# Antibody Fv mutations at a VapC ribonuclease interface

## The starting design

The target is VapC, a ribonuclease from Actinomycetes, and the binder is an antibody Fv.

Target sequence: MIYLDSCALVKLVITEQETAALLARLRGHDEEVVTSELALTEVIRVVRRSCYTAQRELRVEPAVLDQRLTAAAEVLDRVDQLVVDTDTLLRAGMFADDPHLGSLDAIHLVCALEIGPDLASFITYDRALAKAAADRGIPVEQPH

Starting design: VH: EVQLVQSGPELKKPGASVKVSCKASGYTFTDYGMNWVRQAPGQGLEWMGWILPRFGIPTYADDFKGRFVFSLDTSVSTAYLQISSLKAEDTAVYYCERRRPGGNWGQGTLVTVSS VL: DIQVTQSPSSLSASVGDRVTITCITSTDLVFGANWYQQKPGKVPKLLISGYPRLQPGVPSRFSGSGSGTDFTLTISSLQPEDVATYYCLQQGLTVFTFGQGTKVEIK

Predicted complex (target, then binder):
Amino acid sequence: MIYLDSCALVKLVITEQETAALLARLRGHDEEVVTSELALTEVIRVVRRSCYTAQRELRVEPAVLDQRLTAAAEVLDRVDQLVVDTDTLLRAGMFADDPHLGSLDAIHLVCALEIGPDLASFITYDRALAKAAADRGIPVEQPH
Amino acid sequence: EVQLVQSGPELKKPGASVKVSCKASGYTFTDYGMNWVRQAPGQGLEWMGWILPRFGIPTYADDFKGRFVFSLDTSVSTAYLQISSLKAEDTAVYYCERRRPGGNWGQGTLVTVSS
Amino acid sequence: DIQVTQSPSSLSASVGDRVTITCITSTDLVFGANWYQQKPGKVPKLLISGYPRLQPGVPSRFSGSGSGTDFTLTISSLQPEDVATYYCLQQGLTVFTFGQGTKVEIK
Repeated sequence: MIYLDSCALVKLVITEQETAALLARLRGHDEEVVTSELALTEVIRVVRRSCYTAQRELRVEPAVLDQRLTAAAEVLDRVDQLVVDTDTLLRAGMFADDPHLGSLDAIHLVCALEIGPDLASFITYDRALAKAAADRGIPVEQPH
Repeated sequence: EVQLVQSGPELKKPGASVKVSCKASGYTFTDYGMNWVRQAPGQGLEWMGWILPRFGIPTYADDFKGRFVFSLDTSVSTAYLQISSLKAEDTAVYYCERRRPGGNWGQGTLVTVSS
Repeated sequence: DIQVTQSPSSLSASVGDRVTITCITSTDLVFGANWYQQKPGKVPKLLISGYPRLQPGVPSRFSGSGSGTDFTLTISSLQPEDVATYYCLQQGLTVFTFGQGTKVEIK
């Protein structure tokens, strides 16, 4: 399995300089691509915010917002979402290795740890999450 | 077992409308997107677009923006394709396919448009 | 929408021959190609998904590969039951596009 966090998934919705490299990496393996149920909220929220100014004014035509939300839904449909149950949330809250690791990052990390030996790669562009994953021996990648 | 059962063949005149149904069973309908694919007689496959039951959001390929409408009734696990202002060139077999994993196809619905 | 060119449009080969079908896209911003087989009067059958993942029950003589914008279906040793039309479906970021199809026949 290849685990993508929400920042990696957003690169498949909003084309950035890493998007082509990320797609090439996903094409290069026959591994199943997975994420957390948390991504259902995070990806859609990030994409929505990208269409607004800091003053909460819409900075794109309404049709462009609809297109980007459709693209987010498309990407989320391509990947399986690992369940975030009470046990996952408790383990994420009790994660001791980095007391400054944010709650959302901790949930992603615990979801990835729950895959166990079937985890071939953990793809994130967040430095804190990448370090926390690497400290647990998770193979971390940042295709670029 | 995953099954997609489509409505029966339709014979229509130009200018009429048609609504093709695709009833899903054997899985959670709202968890998977539904593709629509057209095949005109003797021609290749054309991806028309898809709809996400979880979000109710359709996406259309460029050639299918306008007269083609995807919709859902989640209470009966059914996807619909509606074609308005039918033209002779709309004569084709119309397939539904569960987007992920691919390979779960409806049996196809022949729509014939002739004067 | 992305543009997809599938080649050849038809081919004729002998039993046991190696057959190669190509699918070229207008962009490398794609998830990869699905490959479908369709026999006359039948619904299409998925052979290879996303990237070269062989589907359950599909013979191992079928394989897929891809790089950049170029994607390939290979039949290592053509069999009589492989007479069909083959389609690539290229998966863009928001839309998919079928290739034109390749009709495979036995000499």

The starting design has no reliably predicted position on the target. All structures and binding effects described here are computed, not measured in a laboratory. Binder residues carry H: (heavy chain) or L: (light chain), target residues are unprefixed, and numbering is sequential along each chain. Each trial is compared with the reference, the best design so far.

## Loops of both chains

Trial 1 combines H:R54Y in CDR-H2 with L:Y51R in CDR-L2, and predicted affinity is lower. Charge and aromatic ring trade places, but neither design docks reliably, so contacts offer no explanation.

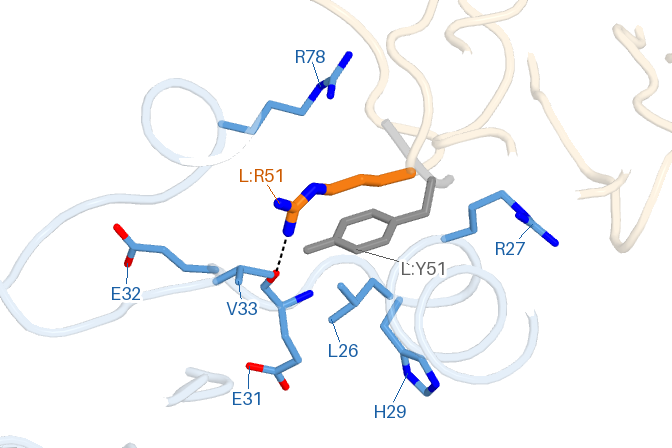
L:Y51R near target L26, R27 and E31, with the old side chain gray, the new one orange and target residues blue. Only one of the repeated predictions is pictured each time, with dashes for its possible hydrogen bonds; a bond that most other predictions lack is treated as absent in the text.

In trial 2, H:L52Y in CDR-H2 and L:L93Y in CDR-L3 are together expected to hurt binding. The bulkier side chains leave the placement unresolved, and neither can be singled out.

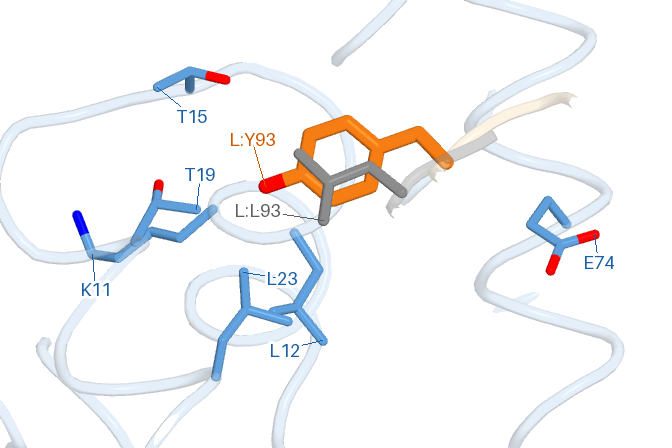
L:L93Y with target L12, L23 and E74.

Trial 3 makes L:F31D in CDR-L1, which is predicted to destabilize the complex. Losing a hydrophobic ring may matter, though no dependable contacts confirm this.

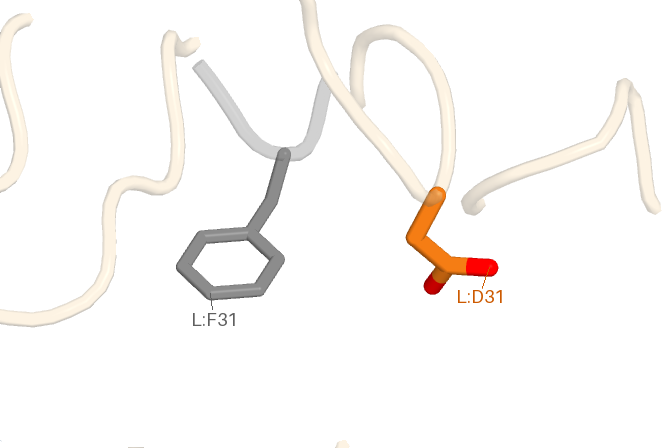
L:F31D, with the old binder laid onto the new pose and no target residue close enough to draw.

Trial 4 pairs H:R99Y in CDR-H3 with L:F31E, and predicted affinity falls. The docking stays uncertain, and the second acid at L:31 cannot be judged apart from the lost arginine.

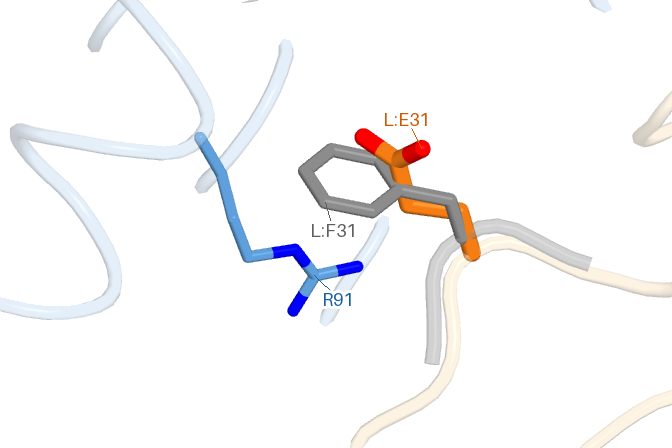
L:F31E near target R91, with the old binder laid onto the new pose.

H:G33I in CDR-H1, trial 5, is expected to hurt binding. A branched side chain could crowd the loop or restrict its backbone, but without a settled pose this is conjecture. The starting design remains the reference.

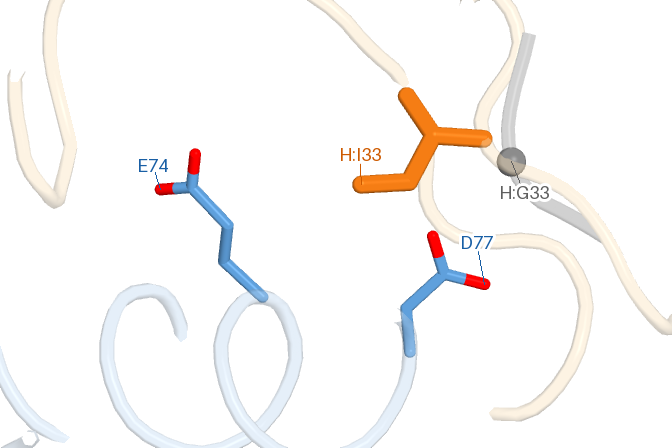
H:G33I with target E74 and D77.

## The CDR3 loops

Trial 6 introduces H:P101K in CDR-H3 and L:F96H in CDR-L3, and predicted affinity is higher. A defined pose appears, in which H:K101 forms a salt bridge with D80 on a target strand and L:H96 grazes helical R78. Charge pairing plausibly helps anchor the Fv, although the two mutations are not tested separately. Both enter the reference.

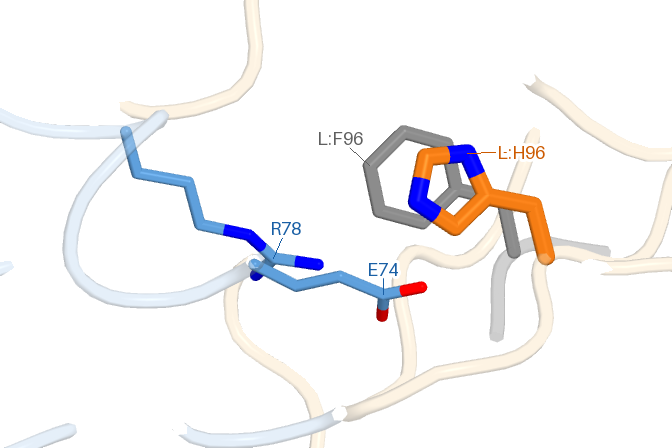
L:F96H with target E74 and R78.

In trial 7, H:R100K in CDR-H3 is predicted to destabilize the complex severely. The arginine hydrogen-bonds to the backbone of D77, lies against R78 and forms a salt bridge with D80. With lysine, no reliable pose remains. Positive charge alone appears insufficient, probably because arginine's flat guanidinium group can engage several acceptors at once.

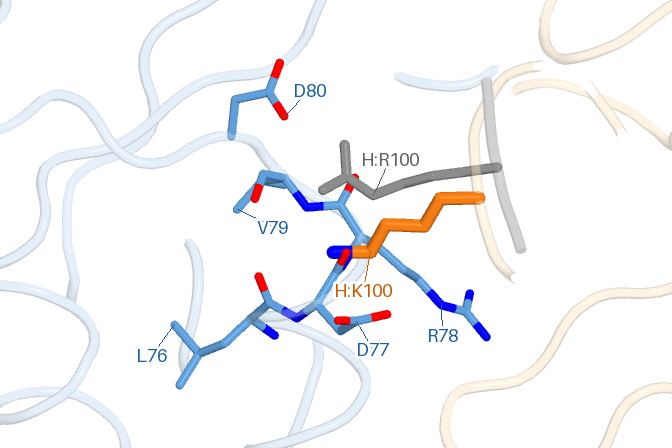
H:R100K laid onto the earlier pose, with target D77, R78 and D80.

## CDR-H2

Trial 8 makes H:L52D, which is expected to help binding. Leucine rests against A73 and D77 on the target helix, whereas aspartate only brushes A73. Reduced contact beside an acidic residue does not readily explain the gain. A smaller side chain may let neighboring residues seat better, which would also fit the tyrosine result in trial 2. The mutation is carried forward.

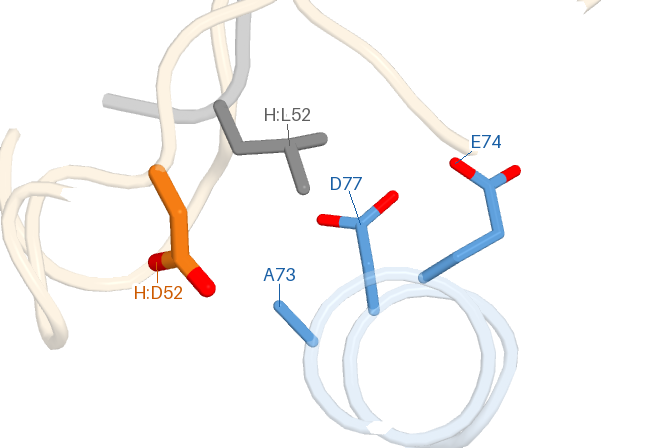
H:L52D with target A73, E74 and D77.

With H:R54S in trial 9, predicted affinity is much lower. Arginine hydrogen-bonds to Q81 on the target strand, and the serine variant loses its defined placement. Serine is probably too short to make this bond.

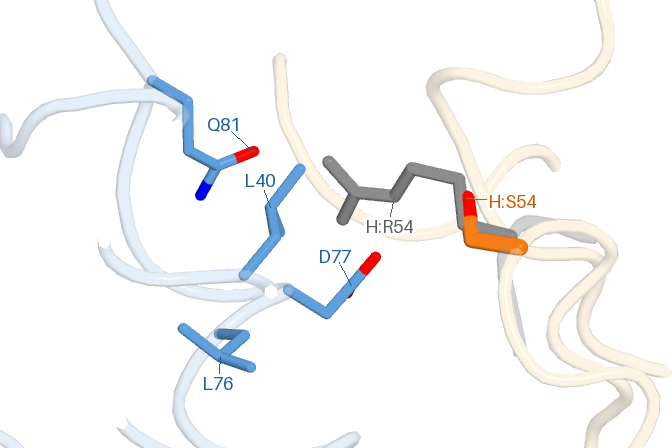
H:R54S laid onto the earlier pose, with target L76, D77 and Q81.

## CDR-L2

L:Y51D, trial 10, is predicted to stabilize the complex. Tyrosine's packing against R27 gives way to light contacts with L26, R27, H29, D30 and E31. Elsewhere, the salt bridge from L:R53 to D30 and the contact between L:T94 and A71 disappear. These changes do not account for the improvement, and aspartate makes no salt bridge with R27. This design becomes the reference.

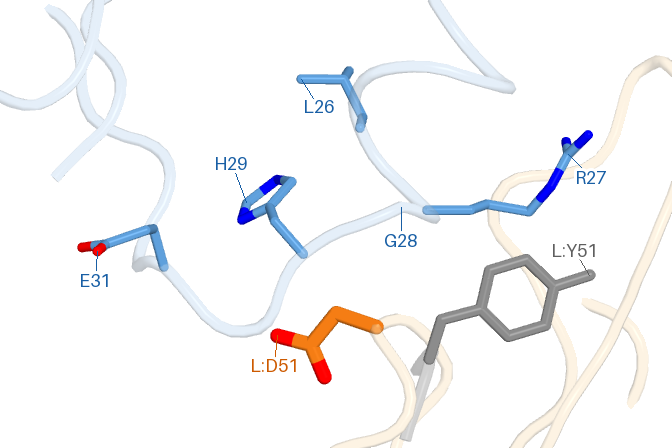
L:Y51D with target L26, R27, H29 and E31.

## Loops around the target helices

Trial 11 makes H:R100G, which is expected to hurt binding greatly. In the reference, arginine hydrogen-bonds to the backbones of D77, R78 and V79, contacts D77 and R78, and pairs with D80. Glycine has no side chain to supply this network, and the docking becomes uncertain. Together with the lysine result, this suggests a specific need for arginine at the helix end.

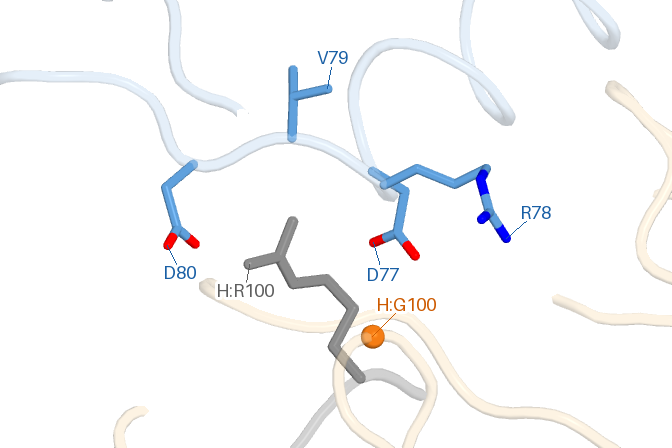
H:R100G laid onto the earlier pose, with target D77, R78, V79 and D80.

Trial 12 combines H:F55A in CDR-H2 with L:G32R in CDR-L1, and predicted affinity drops sharply. H:F55 covers hydrophobic I44 and L76, while L:G32 sits just within reach of R27. The variant has no dependable pose. Lost hydrophobic packing, a bulky positive residue near R27, or both could be responsible.

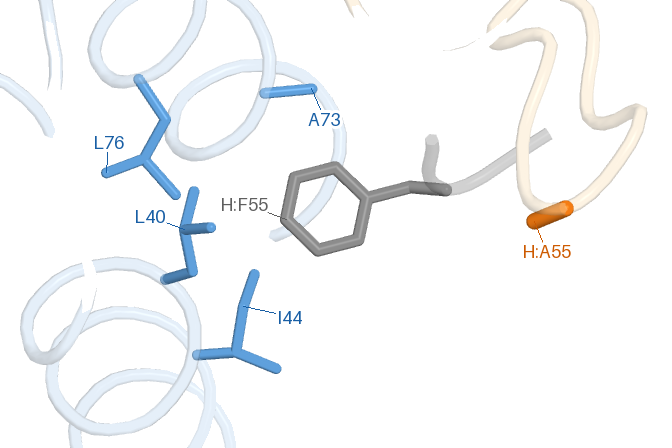
H:F55A laid onto the earlier pose, with target L40, I44, A73 and L76.

In trial 13, L:G92R in CDR-L3 is predicted to destabilize the complex strongly. Glycine makes marginal contact with E74, and with arginine the Fv no longer docks convincingly. Despite the nearby negative charge, the loop may need glycine's small size or backbone freedom.

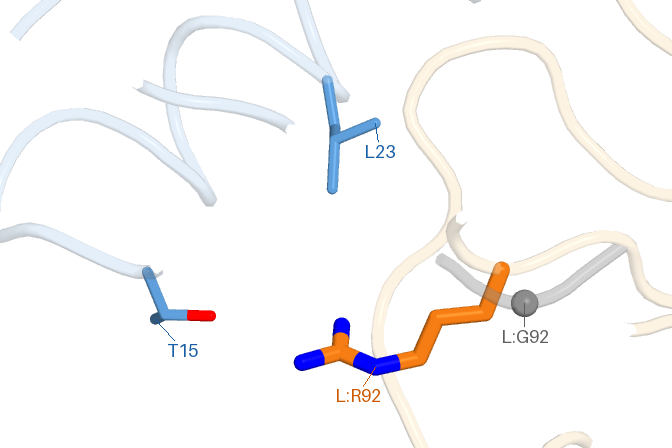
L:G92R laid onto the earlier pose, with target T15 and L23.

Trial 14 joins L:L29P in CDR-L1 with L:D51F in CDR-L2, and the pair is expected to help binding. Leucine's packing against A20 and L23 is replaced by a glancing proline contact with R27. Phenylalanine lies against R27, where aspartate made only light contacts. L:D28 trades a backbone hydrogen bond to R27 for a salt bridge, and L:F31 shifts from L23 to E74. Meanwhile, H:I57 loses contact with T70, and H:R99 approaches the like-charged R78. A reseating of CDR-L1 may underlie the gain, but neither mutation can take sole credit. Both are kept.

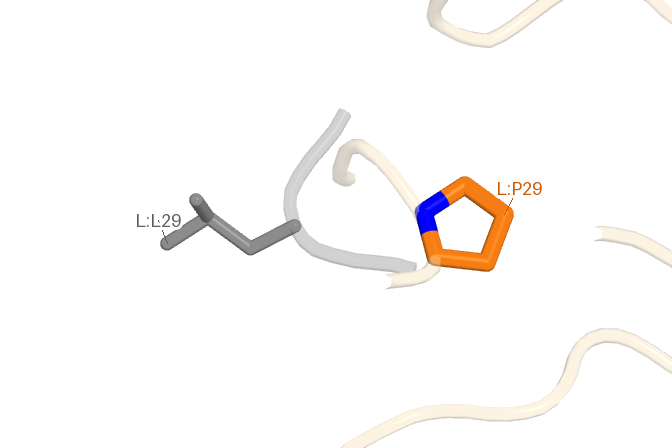
L:L29P, with the old binder laid onto the new pose and no target residue close enough to draw.

## The resulting complex

The best design is that of trial 14, carrying H:L52D, H:P101K, L:L29P, L:Y51F and L:F96H relative to the start. Its predicted affinity is far higher, and its interface is modelled with confidence.

Final design: VH: EVQLVQSGPELKKPGASVKVSCKASGYTFTDYGMNWVRQAPGQGLEWMGWIDPRFGIPTYADDFKGRFVFSLDTSVSTAYLQISSLKAEDTAVYYCERRRKGGNWGQGTLVTVSS VL: DIQVTQSPSSLSASVGDRVTITCITSTDPVFGANWYQQKPGKVPKLLISGFPRLQPGVPSRFSGSGSGTDFTLTISSLQPEDVATYYCLQQGLTVHTFGQGTKVEIK

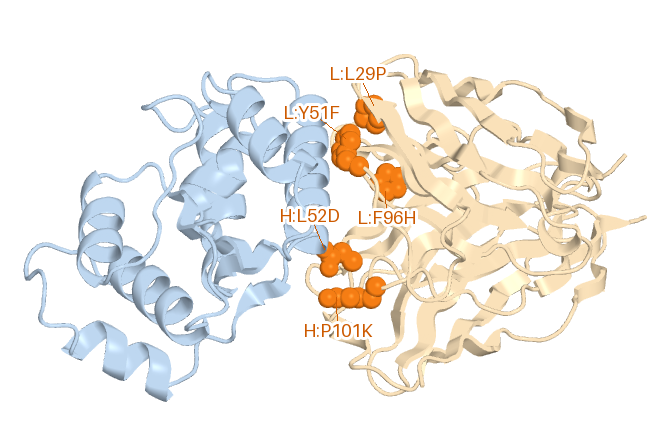
The final complex, with the target pale blue, the binder pale orange and side chains that differ from the start as orange spheres.

## What the target wants

The predictions favor positive CDR-H3 side chains facing the target's acidic patch. H:R99 pairs with E74 and D77, H:R100 with D80, and H:K101 with E32 and D80. Arginine at H:100 also engages the target backbone, and arginine at H:54 reaches Q81 and the backbone of L76.

Aromatic residues supply much of the modelled packing: H:W50 against A73, E74 and D77, H:F55 against I44, A73 and L76, and L:F31 against E74, V75 and R78. Polar L:H96 and L:Q91 hydrogen-bond to E74 and R78, respectively. R27 accommodates an acid at L:28 and a ring at L:51, although aspartate also serves at L:51. Aspartate is favored over leucine at H:52 despite its proximity to D77.

The predictions argue against replacing H:R100, even with lysine, shortening H:R54, putting an acid at L:31, or adding bulk at H:G33 or L:G92. Removing the ring at H:55 and placing arginine at L:32 are disfavored as a pair, with their separate effects unknown.